# Side-chain replacements in a minibinder against an Oceanicaulis DUF1223 protein

Target, a DUF1223 domain-containing protein from Oceanicaulis: MLTWLSVLAVLFQAHAAPSHETQAMPERAVPAPSDSVRVVELFTSQGCPLCPSANQLLAEFGAEENVIALAWGVNYWDAYGWTDQFAMPEFVDRQKAYVEAGEAMRVYTPHFVLNGAPEQLRFDPDRISAAFNASPPIRAARIEETGTGALTLALTGERATPAEIWIVQYEPGVQTRQIESGRNAGLRMTHFNMVRAVEKLADWNGGEASYVLPDTADGLDAVVLVQDGQGGRLLSAAKLP

Starting binder, 71 residues: MKKFKFTEKELIKILYLLYYLMDDFEDRIKEVKKAGSKNSKEIKKILKKQIFIAESISEIVERELIEARRQ

This is the structural model for those sequences.
Amino acid sequence: MLTWLSVLAVLFQAHAAPSHETQAMPERAVPAPSDSVRVVELFTSQGCPLCPSANQLLAEFGAEENVIALAWGVNYWDAYGWTDQFAMPEFVDRQKAYVEAGEAMRVYTPHFVLNGAPEQLRFDPDRISAAFNASPPIRAARIEETGTGALTLALTGERATPAEIWIVQYEPGVQTRQIESGRNAGLRMTHFNMVRAVEKLADWNGGEASYVLPDTADGLDAVVLVQDGQGGRLLSAAKLP
Amino acid sequence: MKKFKFTEKELIKILYLLYYLMDDFEDRIKEVKKAGSKNSKEIKKILKKQIFIAESISEIVERELIEARRQ
């Protein structure tokens, strides 16, 4: 029933588009590069032997137009002798939400999630690339700028269940680290768009709503993710300006 | 050691399959425990031996993968 309602909500939003399509981007809206986006998340570890290759693949996806690519460091490989420099416990919490929603038995790395979809994609680079190429884009989240310069997230539409609004801040681009111990000892490991902070901003219960977006920390970029419940599909996403 | 060289891509696929197999065997052990079948002790022993073999092979593949990446 929820899946059918989500499909109807998407169709309803498309049919309920304003009769003035030339006014889809009002003066105070912050233009997205496109009306649609793909989001790829990777759960990765400096201690995971498959993860150097996965990090490179994420960077390739992130180079494509209208793609938001995010890498989340996980700490459960640290027991093998190298403490991951990007890992935080709350990133594993996010991974566990996806694992539970997808009815998987355990966390694993590398773990790709496409648009918050529950498919389990064990790392096979050819299968991951095929799934990425086949993934349908989602709606870009609408970000508006107030007269004072503050940014807001504008949401519309009916919902049967709450959505979660997440703010993710990440180091943009490539970061390279020398790995001195553990199962990847001796590698100079490349990282792309490593997440540094995540915050649940609010729950959204449907209807017209506006949420003030926080300032982005110096040196970081930020994205907003609107997610259908805990570990659910992404409804919309946008990079903050 | 130099009879056949696997590429980096091939080593990644081999390692992915080994990790997948080890996880699958561990899940089967959990299922056997829950079912409590008469042959559960023997089945668990076989699965544990297969996990040990897969782990041993994965360690070799991991070392080869590191070497491939250094080139």
């Amino acid at each position: 029933m929820l899946t059918w309602l989500s499909v109807l909500a998407v169709l309803f939003q498309a049919h309920a588009a304003p009769s003035h399509e030339t006014q889809a981007m009002p003066e105070r809206a912050v233009p997205a590069p496109s009306d649609s986006v793909r989001v790829v998340e990777l759960f990765t570890s400096q201690g995971c032997p498959l993860c150097p290759s996965a990090n490179q693949l994420l960077a390739e996806f992130g180079a494509e137009e209208n793609v938001i690519a995010l890498a989340w460091g996980v700490n459960y490989w640290d027991a093998y002798g190298w403490t991951d420099q990007f890992a935080m416990p709350e990133f594993v919490d996010r991974q566990k939400a996806y694992v539970e929603a997808g009815e998987a038995m355990r966390v694993y790395t590398p773990h790709f999630v496409l648009n918050g979809a529950p498919e389990q994609l064990r790392f096979d680079p050819d299968r991951i690339s095929a799934a990425f190429n086949a993934s349908p884009p989602i709606r870009a989240a609408r970000i508006e700028e107030t007269g004072t310069g503050a940014l807001t997230l504008a949401l519309t539409g009916e919902r049967a269940t709450p959505a979660e609004i997440w703010i993710v801040q990440y180091e943009p681009g490539v970061q390279t680290r020398q790995i001195e111990s553990g199962r990847n000892a001796g590698l100079r490991m490349t990282h792309f768009n490593m997440v540094r902070a995540v915050e649940k901003l609010a729950d959204w219960n449907g209807g017209e709503a506006s949420y003030v977006l926080p300032d982005t920390a110096d040196g970081l970029d930020a994205v907003v993710l609107v997610q259908d419940g805990q570990g659910g599909r992404l409804l919309s996403a946008a990079k903050l300006p | 050691m130099k009879k056949f060289k696997f590429t980096e891509k091939e080593l990644i696929k081999i390692l992915y399959l080994l990790y997948y197999l080890m996880d699958d065997f561990e899940d089967r052990i959990k299922e056997v425990k829950k079912a409590g079948s008469k042959n559960s002790k023997e089945i668990k022993k076989i699965l544990k031996k297969q996990i040990f073999i897969a782990e041993s092979i994965s360690e070799i593949v991991e070392r080869e993968l590191i070497e491939a990446r250094r080139q």

The site is mostly loops and carries several arginines. Binder helix 1 lies along target L50, M105, R106 and the stretch from R122 to D126. Helix 2 meets target P49, P52, S53, R183 and L187.

All structures and binding effects here come from prediction, with none measured in a laboratory. Each mutant is made from the best design so far, called the reference, and compared with it. Replacements are always in the binder.

## Y20→R/E31→K

Predicted binding is improved, and this mutant becomes the reference. In helix 1, Y20 only grazes target R122, whereas the new arginine packs against it. Position 31 has no stable target contact either way.

Elsewhere, binder Y16 gains a hydrogen bond to target R127, while D27 loses its salt bridge to target R106 and K30 moves away from that like charge. Position 20 is the likelier contributor, but the replacements are not tested separately.

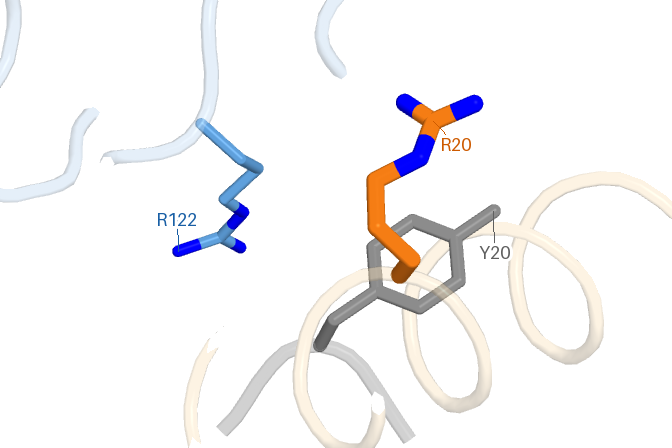
Y20→R beside target R122, with the old side chain in gray, the new one in orange and the target in blue. Only one of the repeated predictions is pictured each time, with dashes for its possible hydrogen bonds; only those that persist from model to model count as bonds in the text.

## I66→V

This replacement is predicted to be advantageous and is carried forward. In helix 2, isoleucine packs against target P49, while valine reaches both P49 and L187. Being one carbon smaller probably lets it settle better between these nonpolar residues.

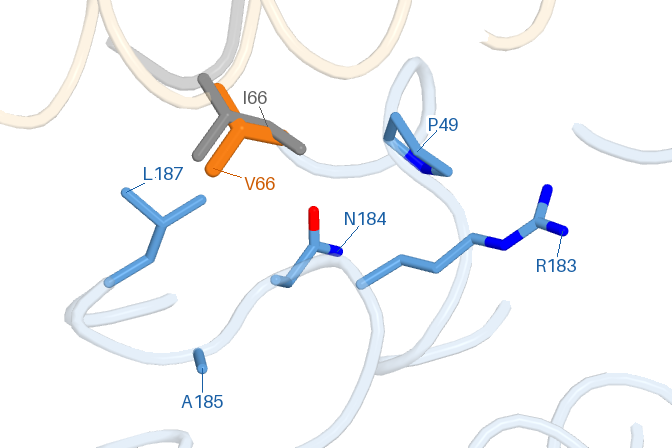
I66→V with target P49, R183, N184, A185 and L187.

## L15→S/Y16→G/Y19→N

The result is a predicted gain, so all three enter the reference. Shrinking these helix 1 residues costs packing: L15 rests on target L50 and Y16 on target R122, D124 and R127, whereas serine and glycine only brush the surface. N19, however, keeps the tyrosine's contact with target R122, adds packing on F123 and hydrogen-bonds to the F123 backbone.

The pose shifts, and binder R20 now forms a salt bridge with target D124. Removing bulk may let the helix reseat into these polar contacts, though no one replacement can take the credit.

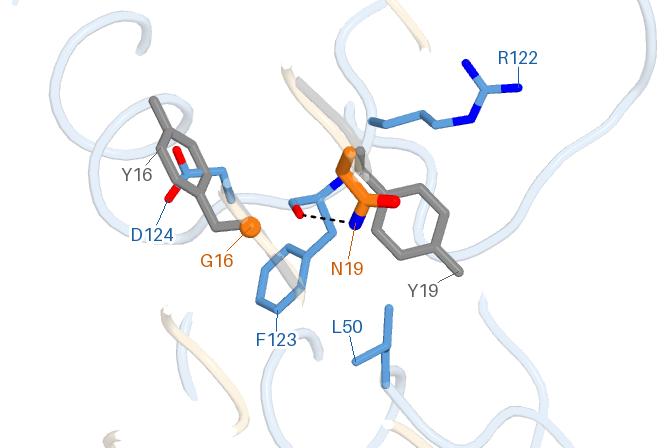
Y19→N and Y16→G with target L50, R122, F123 and D124, the old binder laid onto the new pose.

## E26→D/I46→V/E59→R

Predicted binding is essentially unchanged, and the reference stays. In helix 1, aspartate does what E26 does: it packs on target M105, hydrogen-bonds to Q120 and pairs with R122. In helix 2, position 46 makes no lasting target contact. Position 59 trades a salt bridge with target R183 for a nearby like charge, so that bridge appears dispensable.

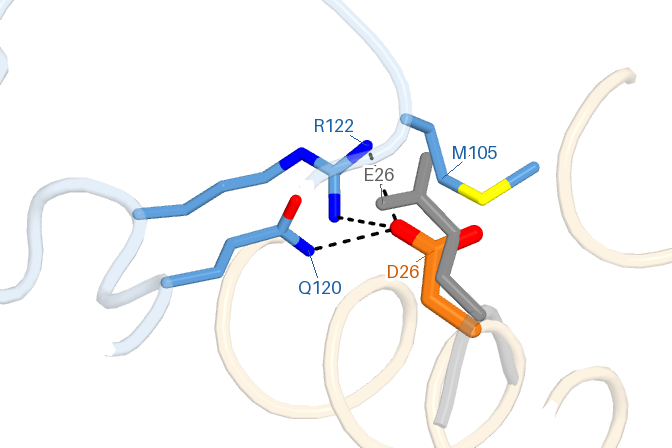
E26→D with target M105, Q120 and R122.

## E26→L

Predicted affinity is lower, and the leucine is not kept. It packs against target A104 and Q120 but cannot supply the hydrogen bond to Q120 or the salt bridge to R122. Binder D23 also loses its hydrogen bond to target Q120. Since aspartate is tolerated here, the carboxylate seems to matter more than chain length.

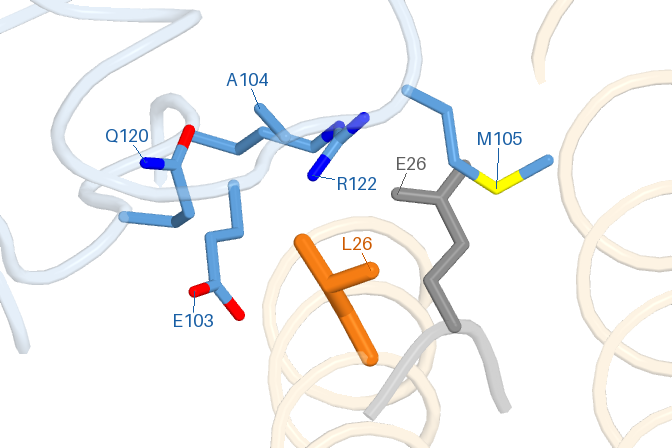
E26→L with target E103, A104, M105, Q120 and R122.

## D24→I/E26→W/K30→F

These helix 1 replacements bring a large predicted loss and are dropped. W26 still packs on target M105 but gives up the polar links to Q120 and R122. K30 hydrogen-bonds to the backbone of target G102 and E103, which a phenyl ring cannot do, and F30 hardly reaches E103. Position 24 stays off the interface. The aromatics probably remove polar anchors without adding enough packing to compensate.

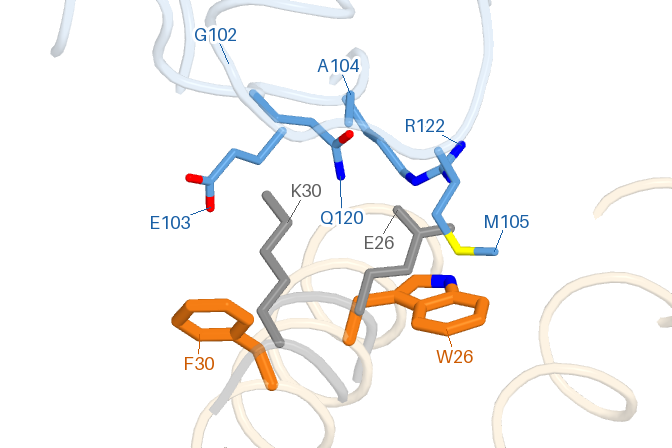
E26→W and K30→F with target G102, E103, M105, Q120 and R122.

## S15→F/E62→D/R70→V

This mutant is expected to be a much weaker binder, so the reference stands. F15 gains packing on target L50. In helix 2, the shorter D62 retains target P49 and the R183 salt bridge but loses L50, and V70 loses the arginine's hydrogen bond to the target A185 backbone. Binder V66 also leaves target L187. A loosened helix 2 could explain the result, although the bulk of F15 may contribute.

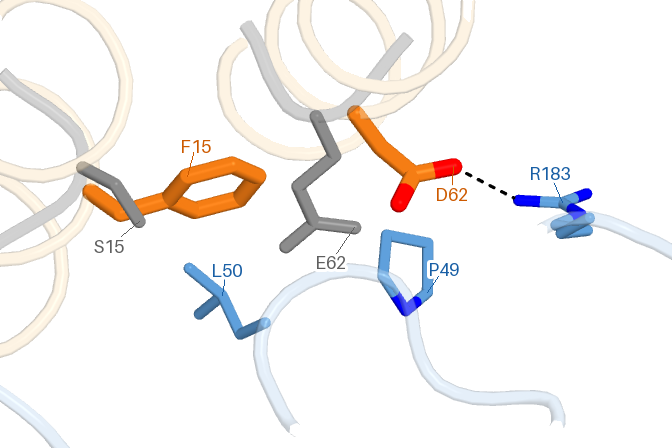
E62→D and S15→F with target P49, L50 and R183.

## N19→T/E26→L/R70→G

Predicted binding is sharply reduced, and the mutant is discarded. It has no reliable modelled pose, so its contacts cannot be read. The original residues hydrogen-bond to the target's F123 backbone, Q120 and A185 backbone, respectively. E26→L alone costs less, suggesting that one or both of the other replacements add to the damage.

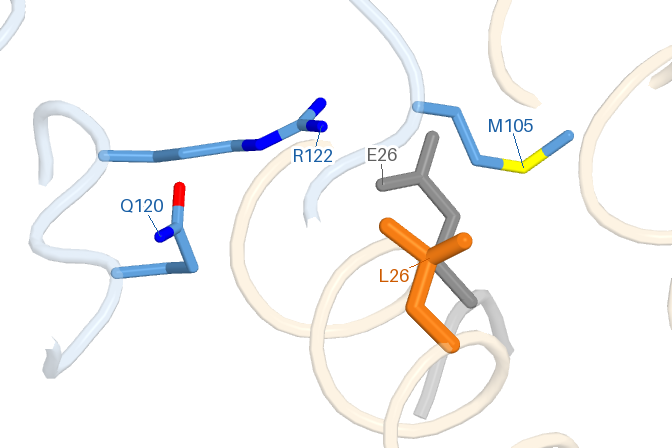
E26→L with target M105, Q120 and R122.

## M22→I/E59→N/R63→D/R69→M

Predicted affinity is higher, and this set becomes the reference. In helix 1, I22 packs on target R122 as methionine does. In helix 2, N59 exchanges the salt bridge to target R183 for a hydrogen bond involving backbone, while position 63, previously out of contact, forms a new R183 bridge. M69 gives up the arginine's hydrogen bonds to target P49 and S53 but still packs on P52 and L187.

An acid near R183 and a nonpolar chain against proline and leucine both make chemical sense, but their shares of the gain are unknown.

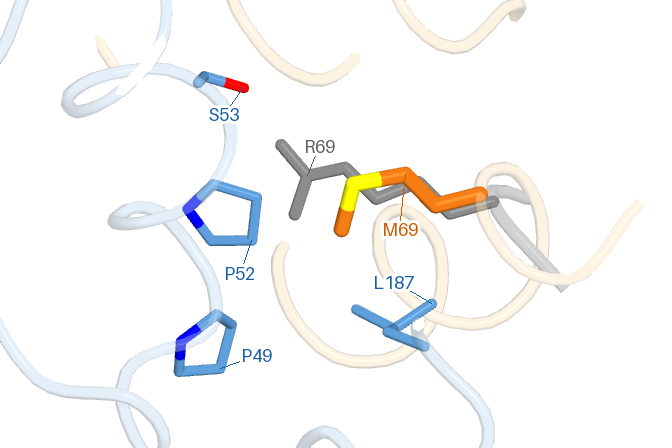
R69→M with target P49, P52, S53 and L187.

## R20→N/D23→H/I51→E/D63→E

The combination is predicted to be severely damaging and is not kept. N20 loses the salt bridge to target D124. D23, in helix 1, bridges target R122 and R127 and hydrogen-bonds to Q120 and the R122 backbone, whereas histidine retains only packing. Binder N19 loses its hold on target F123 as well.

In helix 2, E51 gains a salt bridge to target R106, but E63 loses the one to R183. The new ion pair seems a poor exchange for the network around helix 1.

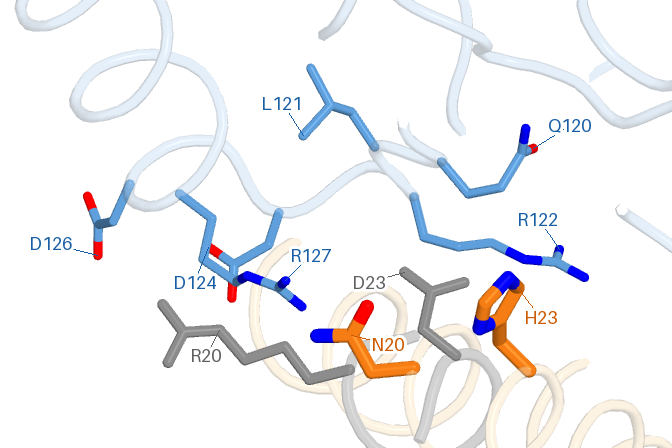
D23→H and R20→N with target Q120, R122, D124 and R127.

## E26→I/E55→V/N59→Q/R70→Y

Predicted affinity is far lower, leaving the reference in place. No trustworthy pose emerges, so only the old contacts offer clues. Binder E26 and E55 both pair with target R106 in the reference, and nonpolar replacements remove both charges. The hydrogen bonds from position 59 to target R183 and from position 70 to target A185 may also suffer.

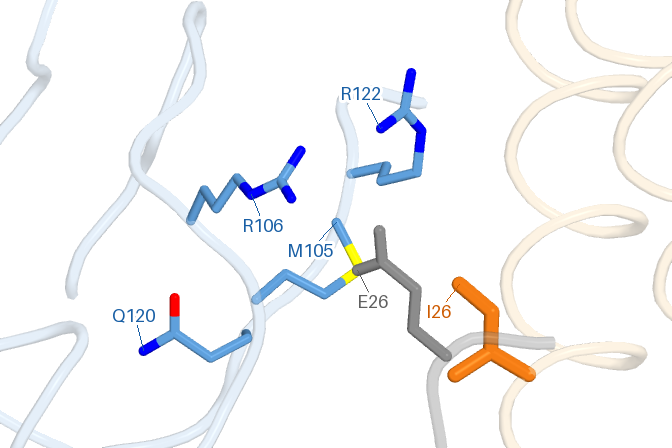
E26→I with target M105, R106, Q120 and R122.

## N19→L/E26→R/V66→A

A much weaker binder is expected, and none of the three is retained. L19 touches target R122 but loses F123. R26 puts a positive charge beside target R106 and R122, where glutamate forms two salt bridges. A66 only skims target P49 and L187, suggesting that alanine is too small here. Each change plausibly weakens a different part of the interface.

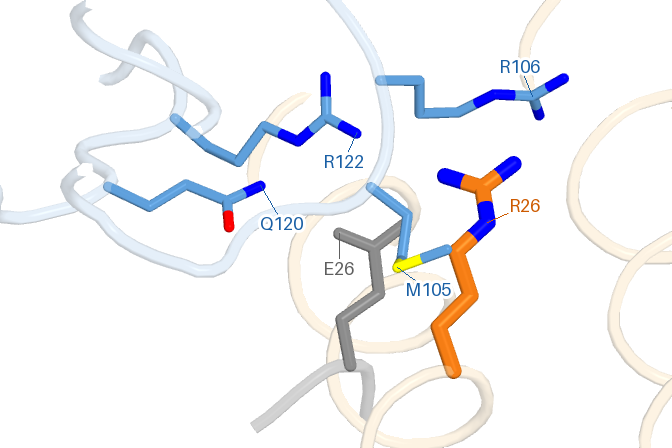
E26→R with target M105, R106, Q120 and R122.

## K13→Q

This replacement is predicted to be tolerated, with no clear gain, so the reference keeps lysine. K13, in helix 1, forms a salt bridge with target D126, while glutamine finds no steady partner. The ion pair apparently contributes little, perhaps because water competes for it.

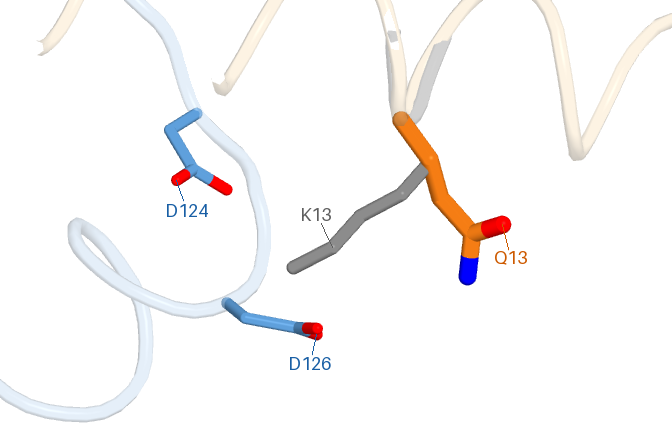
K13→Q with target D124 and D126.

## N19→Q/E26→Q/E62→D

The predicted loss is large despite the conservative chemistry, and the reference holds. Q19 keeps the amide but loses both packing and hydrogen bonding to target F123. Neutral Q26 loses the salt bridges and the hydrogen bond to target Q120. D62 retains target P49 but loses L50 and, this time, the R183 bridge. Exact reach and charge seem important, although the three effects cannot be separated.

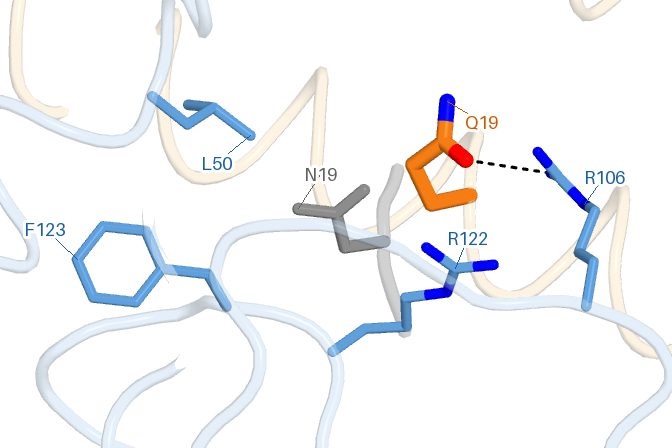
N19→Q with target L50, R106, R122 and F123.

## N19→L

Predicted binding is reduced, so asparagine stays. Leucine is similar in size and still packs on target R122, but its side chain cannot hydrogen-bond to the F123 backbone, and the packing on F123 goes too. Binder I22 and D23 also lose contacts around target R122 and Q120. This suggests that N19 helps position the neighbouring turn of helix 1.

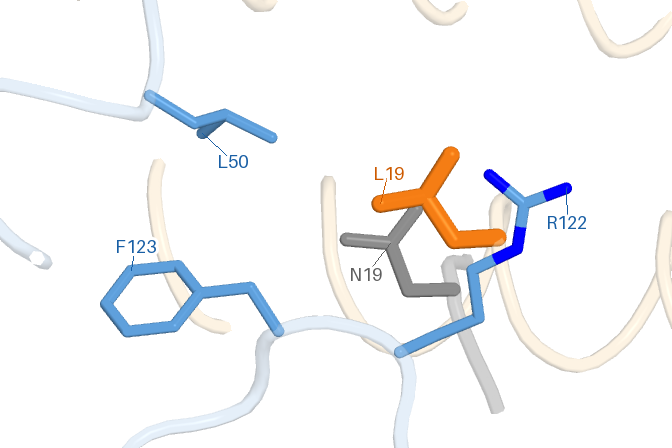
N19→L with target L50, R122 and F123.

## The final design and what the target wants

The best design is the reference established by M22→I/E59→N/R63→D/R69→M, and it also carries Y20→R/E31→K, I66→V and L15→S/Y16→G/Y19→N. Its predicted binding is greatly improved over the start, and its interface is modelled with confidence.

Final binder: MKKFKFTEKELIKISGLLNRLIDDFEDRIKKVKKAGSKNSKEIKKILKKQIFIAESISNIVEDELVEAMRQ

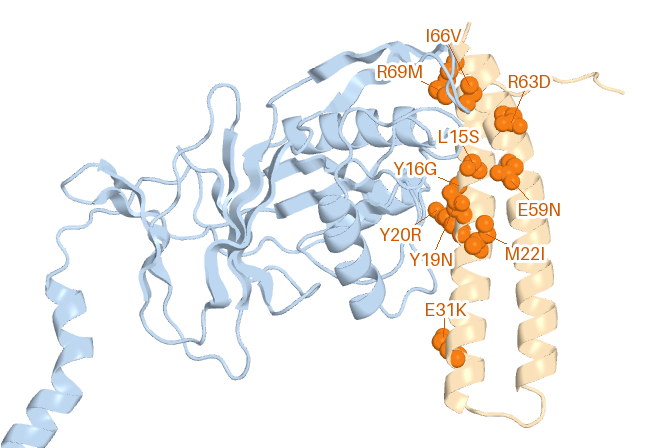
The final complex, with the target in pale blue, the binder in pale orange and side chains that differ from the start as orange spheres.

On helix 1, the predictions favor asparagine at 19 for the target F123 backbone and an acid at 26 for target Q120 and the nearby arginines. Both positions have support from single replacements. Combined mutants also point to D23 against target R122 and R127, R20 against target D124, K30 against the target E103 backbone, and small residues at 15 and 16.

On helix 2, they favor valine at 66 between target P49 and L187. With less direct evidence, they also favor methionine at 69 against target P52 and L187, E62 and D63 beside target R183, and R70 reaching the target A185 backbone. The salt bridges from binder positions 13 and 59 appear optional.

The predictions argue against removing or reversing the charge at 26, changing the reach or polarity of N19, and trading backbone hydrogen bonds for hydrophobic bulk.